The target is a bacterial C_GCAxxG_C_C family protein.

Target sequence: MESRVEQAIERHKRGFNCAQAVACTYCDLAGVSEDVMFRMMEGFGAGMGAMECTCGAVSGAVAVAGMKNSNGRDLANSKGKTYQLSRKITNEFREKNGSTVCKDLKGVETKQVLRSCDGCIADAAELVEKILFTQE

Starting nanobody, numbered sequentially like the target: QVQLQESGGGLVQAGGSLRLSCAASGSTSSLVAMGWYRQAPGKQRELVAHSFIGGITIYADSVKGRFTISRDNAKNTVYLQMNSLKPEDTAVYYCNARDNGEYEGRRDYWGQGTQVTVSS

Backbone model:
């Protein structure tokens, strides 16, 4: 597929948070309307509101993994495979950037930025493409 | 540009210890991480340990508890203390330094590698 990383960055520039920017960019491929994904992911921004938890860009990528891979509620047998995808995304992100935690990445306590907000979005979007949509 | 110089490799018996050093020179102020990767013959290069700014460290599962990464920021030098070495640790060890620039400007710098050989 053609890369959508720039589209994710453009969404962020238009006021989407990091989670919304990543997840909404792939919502069509995940079978979810953009408005539903936008609303659902809003609470995941800023590391779930106070930078203490998972980076919003990572949460958005993991949400796309769930939407793509889940067999749905009527066939509740896909969580093991979905967890494998989520683990791949989070582990590769952590290897690149040192952490998946918002405050670590932004350097809230250290005053040294590990990865910029747009950098986190770009990295997470690349992982969505590489892990979820490049290989058949 | 960043230049990296590794030292401290060699031959050691299983159960022994080695300490690797890597000194960075050049434009080092923007580096966010320094650490070590390794490559055994016929295998892909893999992470061993990385030290990120802010005191964050990452270890491969295979070396946790045996290897310790440390950093001297005044010297721009990272060290890898390798204890309880196993023949499986035999590889060329490469120093890595990482600059995260802009989202498209990420750059990794690599040393020339130092051989570590663990005899059984």
């Amino acid at each position: 597929m053609e890369s959508r990383v720039e589209q994710a960055i453009e969404r962020h520039k238009r006021g989407f948070n990091c989670a919304q920017a990543v997840a909404c960019t792939y919502c069509d491929l995940a079978g979810v309307s953009e408005d539903v994904m936008f609303r659902m992911m809003e609470g995941f921004g800023a590391g779930m509101g106070a930078m203490e938890c998972t980076c919003g860009a990572v949460s958005g990528a993991v949400a796309v993994a769930g939407m793509k891979n889940s067999n749905g509620r009527d066939l509740a047998n896909s969580k093991g495979k979905t967890y494998q995808l989520s683990r791949k995304i989070t582990n590769e992100f952590r290897e690149k950037n040192g952490s998946t935690v918002c405050k670590d990445l932004k350097g809230v306590e250290t005053k040294q930025v590990l990865r910029s907000c747009d950098g986190c979005i770009a990295d997470a979007a690349e992982l969505v493409e590489k892990i979820l949509f490049t290989q058949e | 540009q960043v230049q990296l110089q590794e030292s401290g490799g060699g031959l050691v018996q299983a159960g022994g210890s080695l300490r690797l050093s890597c000194a960075a020179s050049g434009s080092t102020s923007s580096l966010v991480a320094m650490g070590w990767y390794r490559q055994a013959p016929g295998k892909q290069r893999e992470l061993v340990a990385h030290s990120f700014i802010g005191g964050i460290t990452i270890y491969a599962d295979s070396v946790k508890g045996r290897f310790t990464i440390s950093r001297d920021n005044a010297k721009n030098t990272v060290y890898l203390q390798m204890n309880s070495l196993k023949p499986e640790d035999t590889a060329v060890y490469y120093c890595n330094a990482r600059d995260n620039g802009e989202y498209e400007g990420r750059r990794d710098y690599w040393g020339q590698g130092t051989q570590v050989t663990v005899s059984s």

All structures and binding effects here are computed, and none has been measured.

## Mutant 1: I53->H and R106->M

The binder's I53, in CDR2, rests against target Q112 and L114. Its R106, in CDR3, forms a salt bridge with target D123 and hydrogen bonds to N97 and the K96 backbone, despite lying near the positive R115.

With these edits, predicted association with the target deteriorates sharply. No reliable pose emerges. Methionine cannot replace arginine's salt bridge, a plausible cost, though H53 could also be responsible.

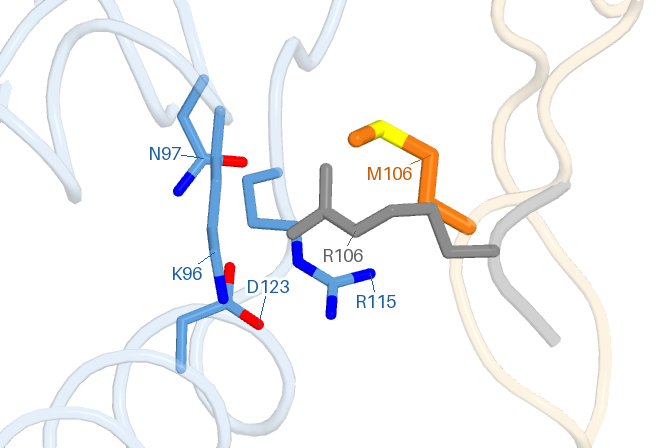
R106->M overlaid on the earlier pose near target K96, N97, R115 and D123, with the old side chain gray, the new one orange and target residues blue. In every panel, a dashed line is a polar contact in that particular model; the text counts only contacts that most of the models share.

## Mutant 2: N100->Y and E102->W

In CDR3, N100 hydrogen bonds to the backbone of target L114, and the backbones of both N100 and E102 bond to target R115.

Consider the two aromatic replacements, which are predicted to worsen binding greatly. The model cannot place this binder with confidence. Large rings may keep CDR3 from bringing its backbone close to R115.

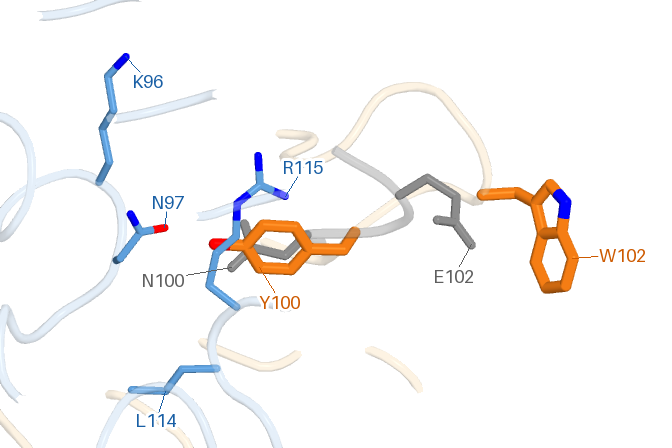
N100->Y and E102->W overlaid on the earlier pose, beside target K96, N97, L114 and R115.

## Mutant 3: I53->M and G101->W

The binder's I53 lies against target Q112 and L114, while G101 in CDR3 only grazes target R115.

Compared with the best design so far, this mutant shows a large loss of predicted affinity. Its pose is uncertain. Glycine may permit a turn that tryptophan resists, but that effect cannot be separated from the methionine's.

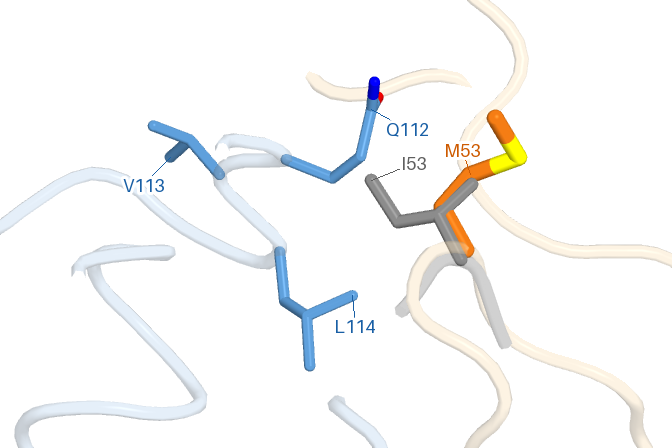
I53->M beside target Q112, V113 and L114.

## Mutant 4: F52->Y and I56->G

Both edits are in CDR2. F52 covers target K96, N97, G98 and L114, and I56 touches target G98 and D104.

The edits loosen the binder's modelled grip considerably, leaving no dependable pose. Tyrosine may bury a hydroxyl without a partner, while glycine removes a packing side chain and could make the loop floppier.

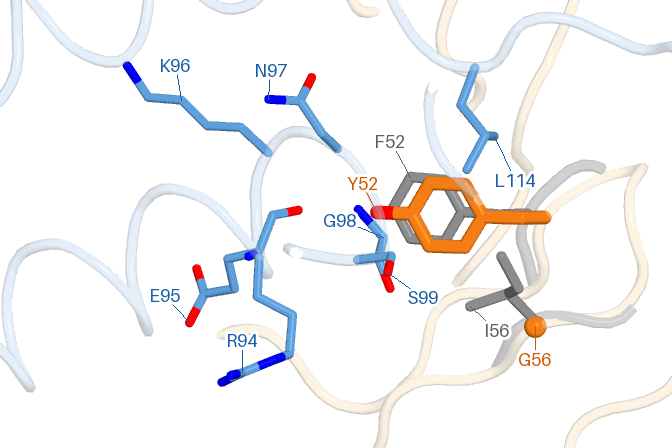
F52->Y and I56->G overlaid on the earlier pose, near target R94 through S99 and L114.

## Mutant 5: I58->K and R106->S

I58 in CDR2 leans on target R94 and G98. The binder's R106 bonds to target K96, N97 and D123.

Given these edits, the binder is expected to bind far worse. Again, no convincing complex forms. Lysine would bring positive charge near R94, and serine is too short and uncharged to stand in for arginine at D123. Either could explain the loss.

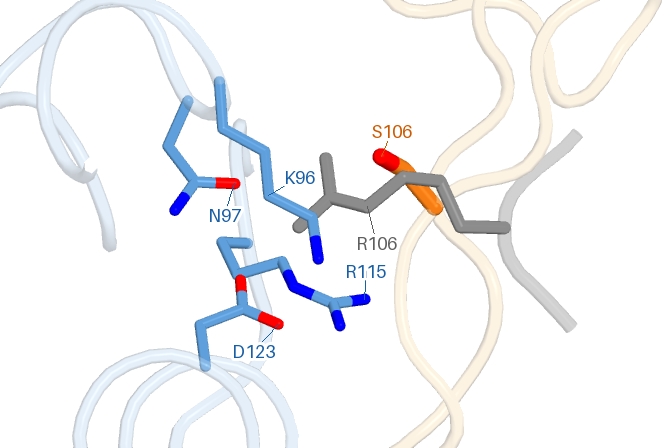
R106->S near target K96, N97, R115 and D123.

## Mutant 6: I53->Q and I58->L

These CDR2 isoleucines meet different target patches: Q112 and L114 for I53, R94 and G98 for I58.

Introduced together, the edits improve predicted affinity. Q53 stays against Q112 and adds a hydrogen bond to the target's V113 backbone, while L58 extends its contact to E95. Elsewhere, binder Y37 bonds to target E95, G101 to R115 and R107 to N97, although N100 lets go of L114 and R115.

An amide suits exposed backbone, and leucine may fit its patch better, but neither edit is tested alone. Both carry forward.

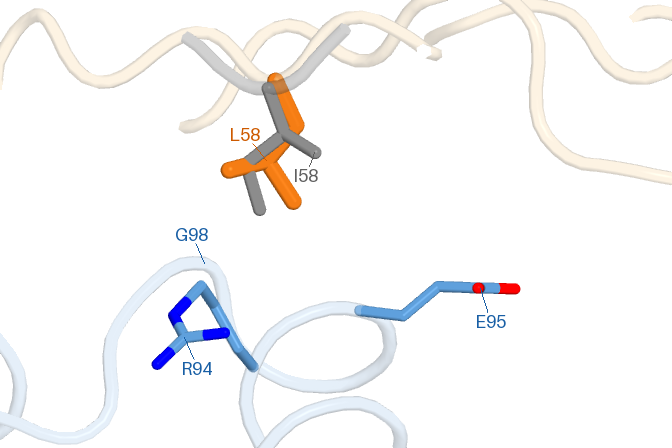
I58->L against target R94, E95 and G98.

## Mutant 7: V32->S and Q53->T

V32 in CDR1 only brushes target V113 and L114. The binder's Q53 contacts target Q112 and bonds to the V113 backbone.

With this pair, modelled association deteriorates severely, and no trustworthy pose remains. Threonine may lack glutamine's reach, and serine could weaken the support V32 gives the neighboring loops.

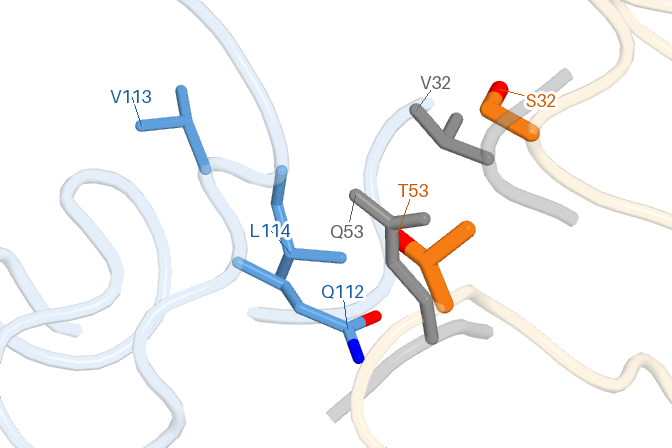
Q53->T and V32->S near target Q112, V113 and L114.

## Mutant 8: L58->F and E102->D

The binder's L58 sits against target R94, E95 and G98, while E102 now has only slight contact with target R115.

Consider these fairly conservative edits, which make predicted binding much worse. The binder's placement becomes unreliable. A rigid ring may not fit where leucine does, and aspartate could shift CDR3's shape, but there are no contacts to confirm either idea.

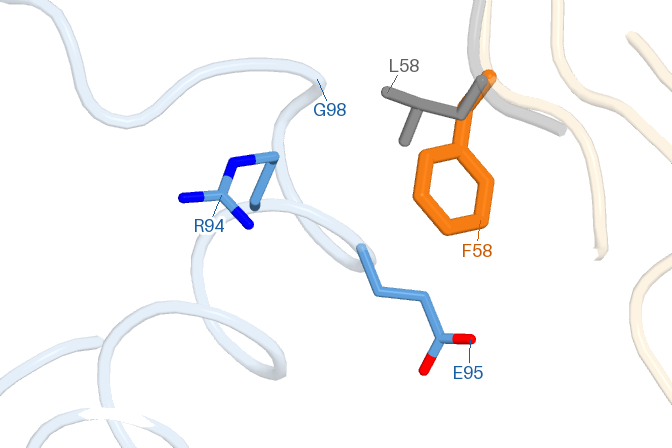
L58->F beside target R94, E95 and G98.

## Mutant 9: F52->W and G105->S

The binder's F52 lies across target K96, N97, G98 and L114. G105, in CDR3, has no lasting target contact.

Against the best design so far, this mutant shows a gain in predicted affinity. W52 covers the same residues, and S105 also stays clear of the target. Binder N100 regains its bonds to L114 and R115 and adds one to N97. Meanwhile, Q53 loses its V113 bond, I56 leaves G98 and L58 leaves E95.

The broader ring may fill the patch better, or serine may steady CDR3. Both edits are kept.

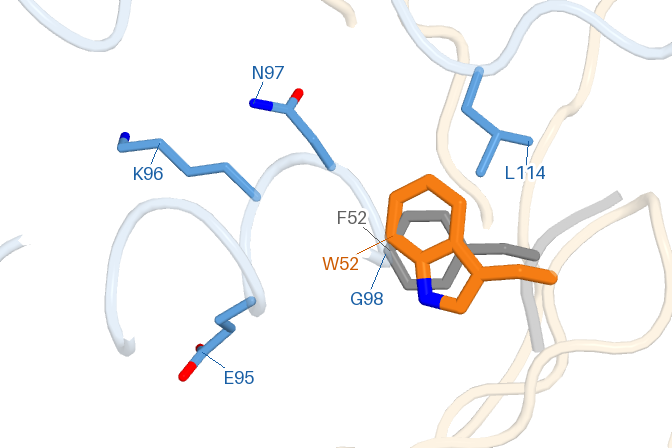
F52->W against target E95, K96, N97, G98 and L114.

## Mutant 10: Y103->Q and E104->T

In CDR3, Y103 rests on target I9, D118 and A122, and its backbone bonds to R115. The binder's E104 has no persistent contact.

The edits tighten the predicted grip. Q103 makes backbone-mediated hydrogen bonds with target S116 and G119. T104 takes over the contacts with D118 and A122, and its backbone bonds to R115, as does that of S105. Binder R106 trades its bond to the K96 backbone for packing against that positively charged residue.

The loop seems to reseat itself, perhaps helped by losing a negative charge near target D118. Both edits carry forward.

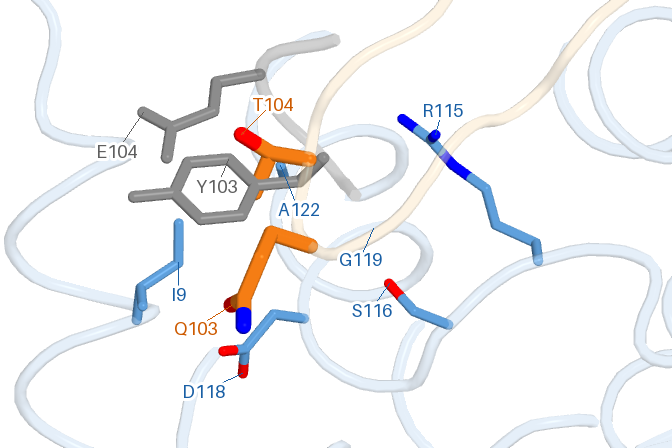
Y103->Q and E104->T, with the old binder overlaid on the new pose, near target I9, R115, S116, D118, G119 and A122.

## Mutant 11: W52->F and L58->I

These edits restore two starting residues. The binder's W52 covers target K96, N97, G98 and L114, and L58 touches R94 and G98.

Given both reversions, the binder is expected to bind worse. F52 meets the same residues, and I58 exchanges G98 for E95. Binder Q53 even recovers its V113 bond, and I56 its G98 contact, so the contacts alone do not explain the drop. At least one of W52 and L58 appears to matter, possibly through a closer fit.

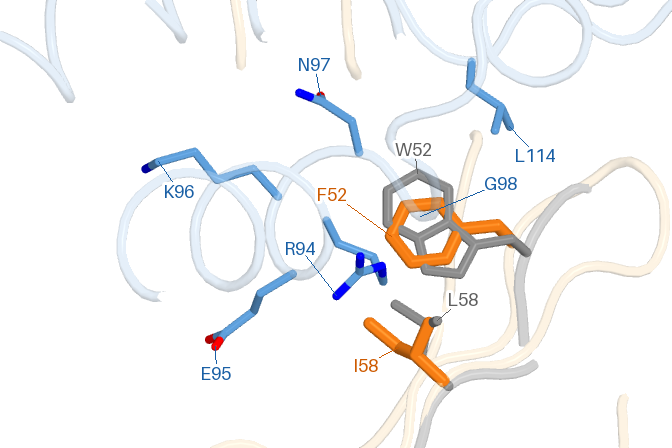
W52->F and L58->I near target R94 through G98 and L114.

## Mutant 12: L58->H and R106->H

The binder's L58 contacts target R94 and G98. R106 lies along target K96, bonds to N97 and pairs with D123.

Introduced into the binder, the histidines badly compromise computed affinity. H58 keeps leucine's contacts and adds a bond to the G98 backbone, but H106 retains only K96. Binder Y37 and L47 lose target E95, and R98 loses its K96 bond, while V32 gains contact with L114.

Every replacement of R106 has accompanied a large predicted loss, which suggests that its salt bridge matters, although a second edit was always present.

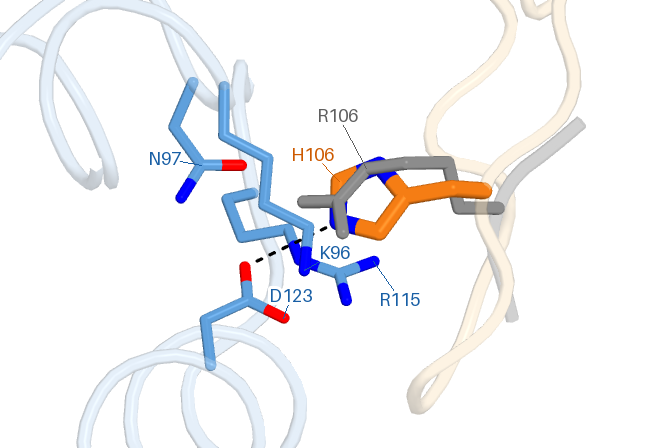
R106->H near target K96, N97, R115 and D123.

## Mutant 13: G54->R and N100->L

G54 in CDR2 skims target T110 and Q112. The binder's N100 hydrogen bonds to target N97, L114 and R115.

With these edits, predicted association falls steeply. R54 settles against T110 and Q112 and bonds to the T110 backbone, and binder R106 adds contacts with K96 and R115. However, L100 merely rests on R115, and Q103 loses its bond to G119.

Leucine is close to asparagine in size but lacks the amide, so the lost hydrogen bonds are a likely cost. Replacing the glycine may also strain CDR2.

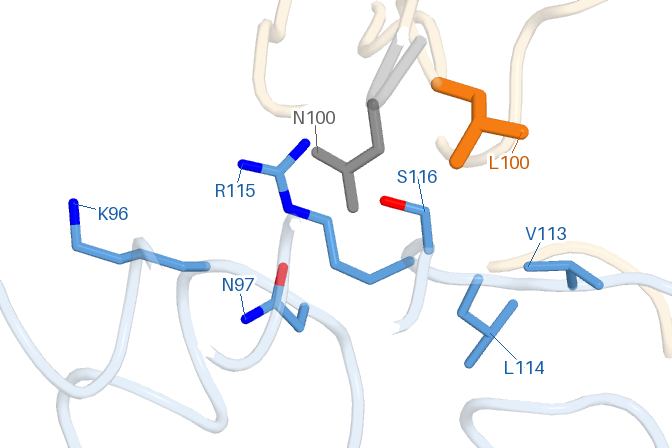
N100->L near target K96, N97 and V113 through S116.

## Mutant 14: G54->S and I56->A

The binder's G54 lightly touches target T110 and Q112, and I56 lies against target D104.

Consider these small side chains, which are predicted to weaken binding greatly. S54 meets L114, but A56 leaves D104 and only grazes G98. Binder Y37 loses its E95 bond and L58 its G98 contact. As with glycine earlier, position 56 may have too little bulk, or position 54 may need glycine's flexibility.

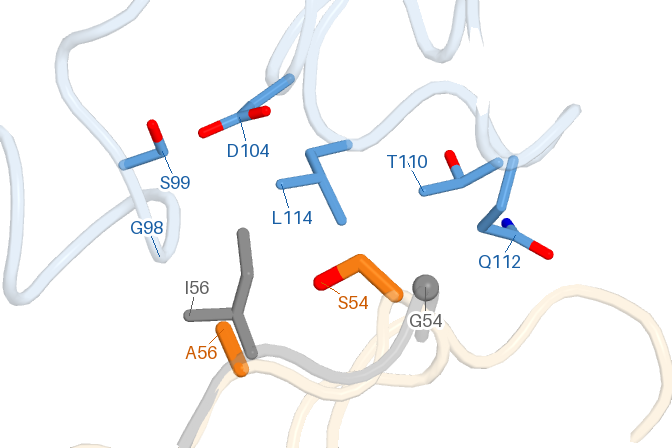
I56->A and G54->S near target G98, S99, D104, T110, Q112 and L114.

## Mutant 15: I56->L and T104->W

The binder's I56 touches target D104. Its T104 sits on target D118 and A122, with a backbone bond to R115.

Relative to the best design so far, this mutant shows a loss of predicted affinity. L56 and W104 preserve those contacts, and the tryptophan also reaches target I9. The contacts offer no clear reason for the decline, though either side chain could fit less comfortably.

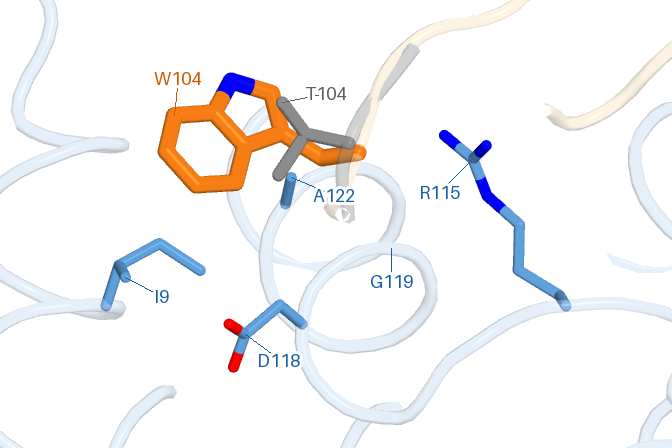
T104->W near target I9, R115, D118, G119 and A122.

## What the target wants

The best design overall is mutant 10, combining F52->W, I53->Q, I58->L, Y103->Q, E104->T and G105->S. It is predicted to bind far better than the start, with a confidently modelled interface.

Final sequence: QVQLQESGGGLVQAGGSLRLSCAASGSTSSLVAMGWYRQAPGKQRELVAHSWQGGITLYADSVKGRFTISRDNAKNTVYLQMNSLKPEDTAVYYCNARDNGEQTSRRDYWGQGTQVTVSS

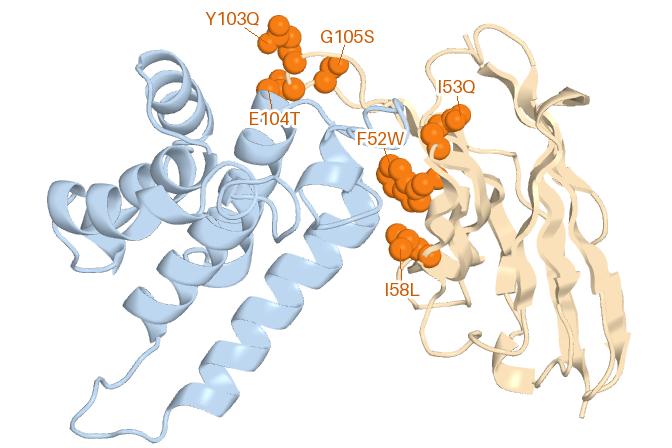
The whole final complex, with the target pale blue, the binder pale orange and side chains that differ from the start as orange spheres.

In CDR2, the predictions favor tryptophan at 52 over target K96 through G98 and L114, glutamine at 53 beside Q112, and aliphatic bulk from I56 and L58 against target D104 and R94, respectively. Framework residues Y37 and L47 hold target E95.

In CDR3, they favor polar contacts. R98 bonds to the backbone of target E95 and K96, N100's amide links N97 and L114, and R106 pairs with D123. The modestly sized Q103, T104 and S105 let the loop's backbone bond to target R115, S116 and G119.

Since all edits came in pairs, individual preferences remain inferences. The predictions argue against replacing binder R106, N100 or G54, shrinking I56, putting a ring or a positive charge at 58, and adding large aromatics at 100 through 102 or at 104. Several mutants gain contacts yet fare worse, so preserving the existing hydrogen bonds and close fit appears to matter more than touching additional surface.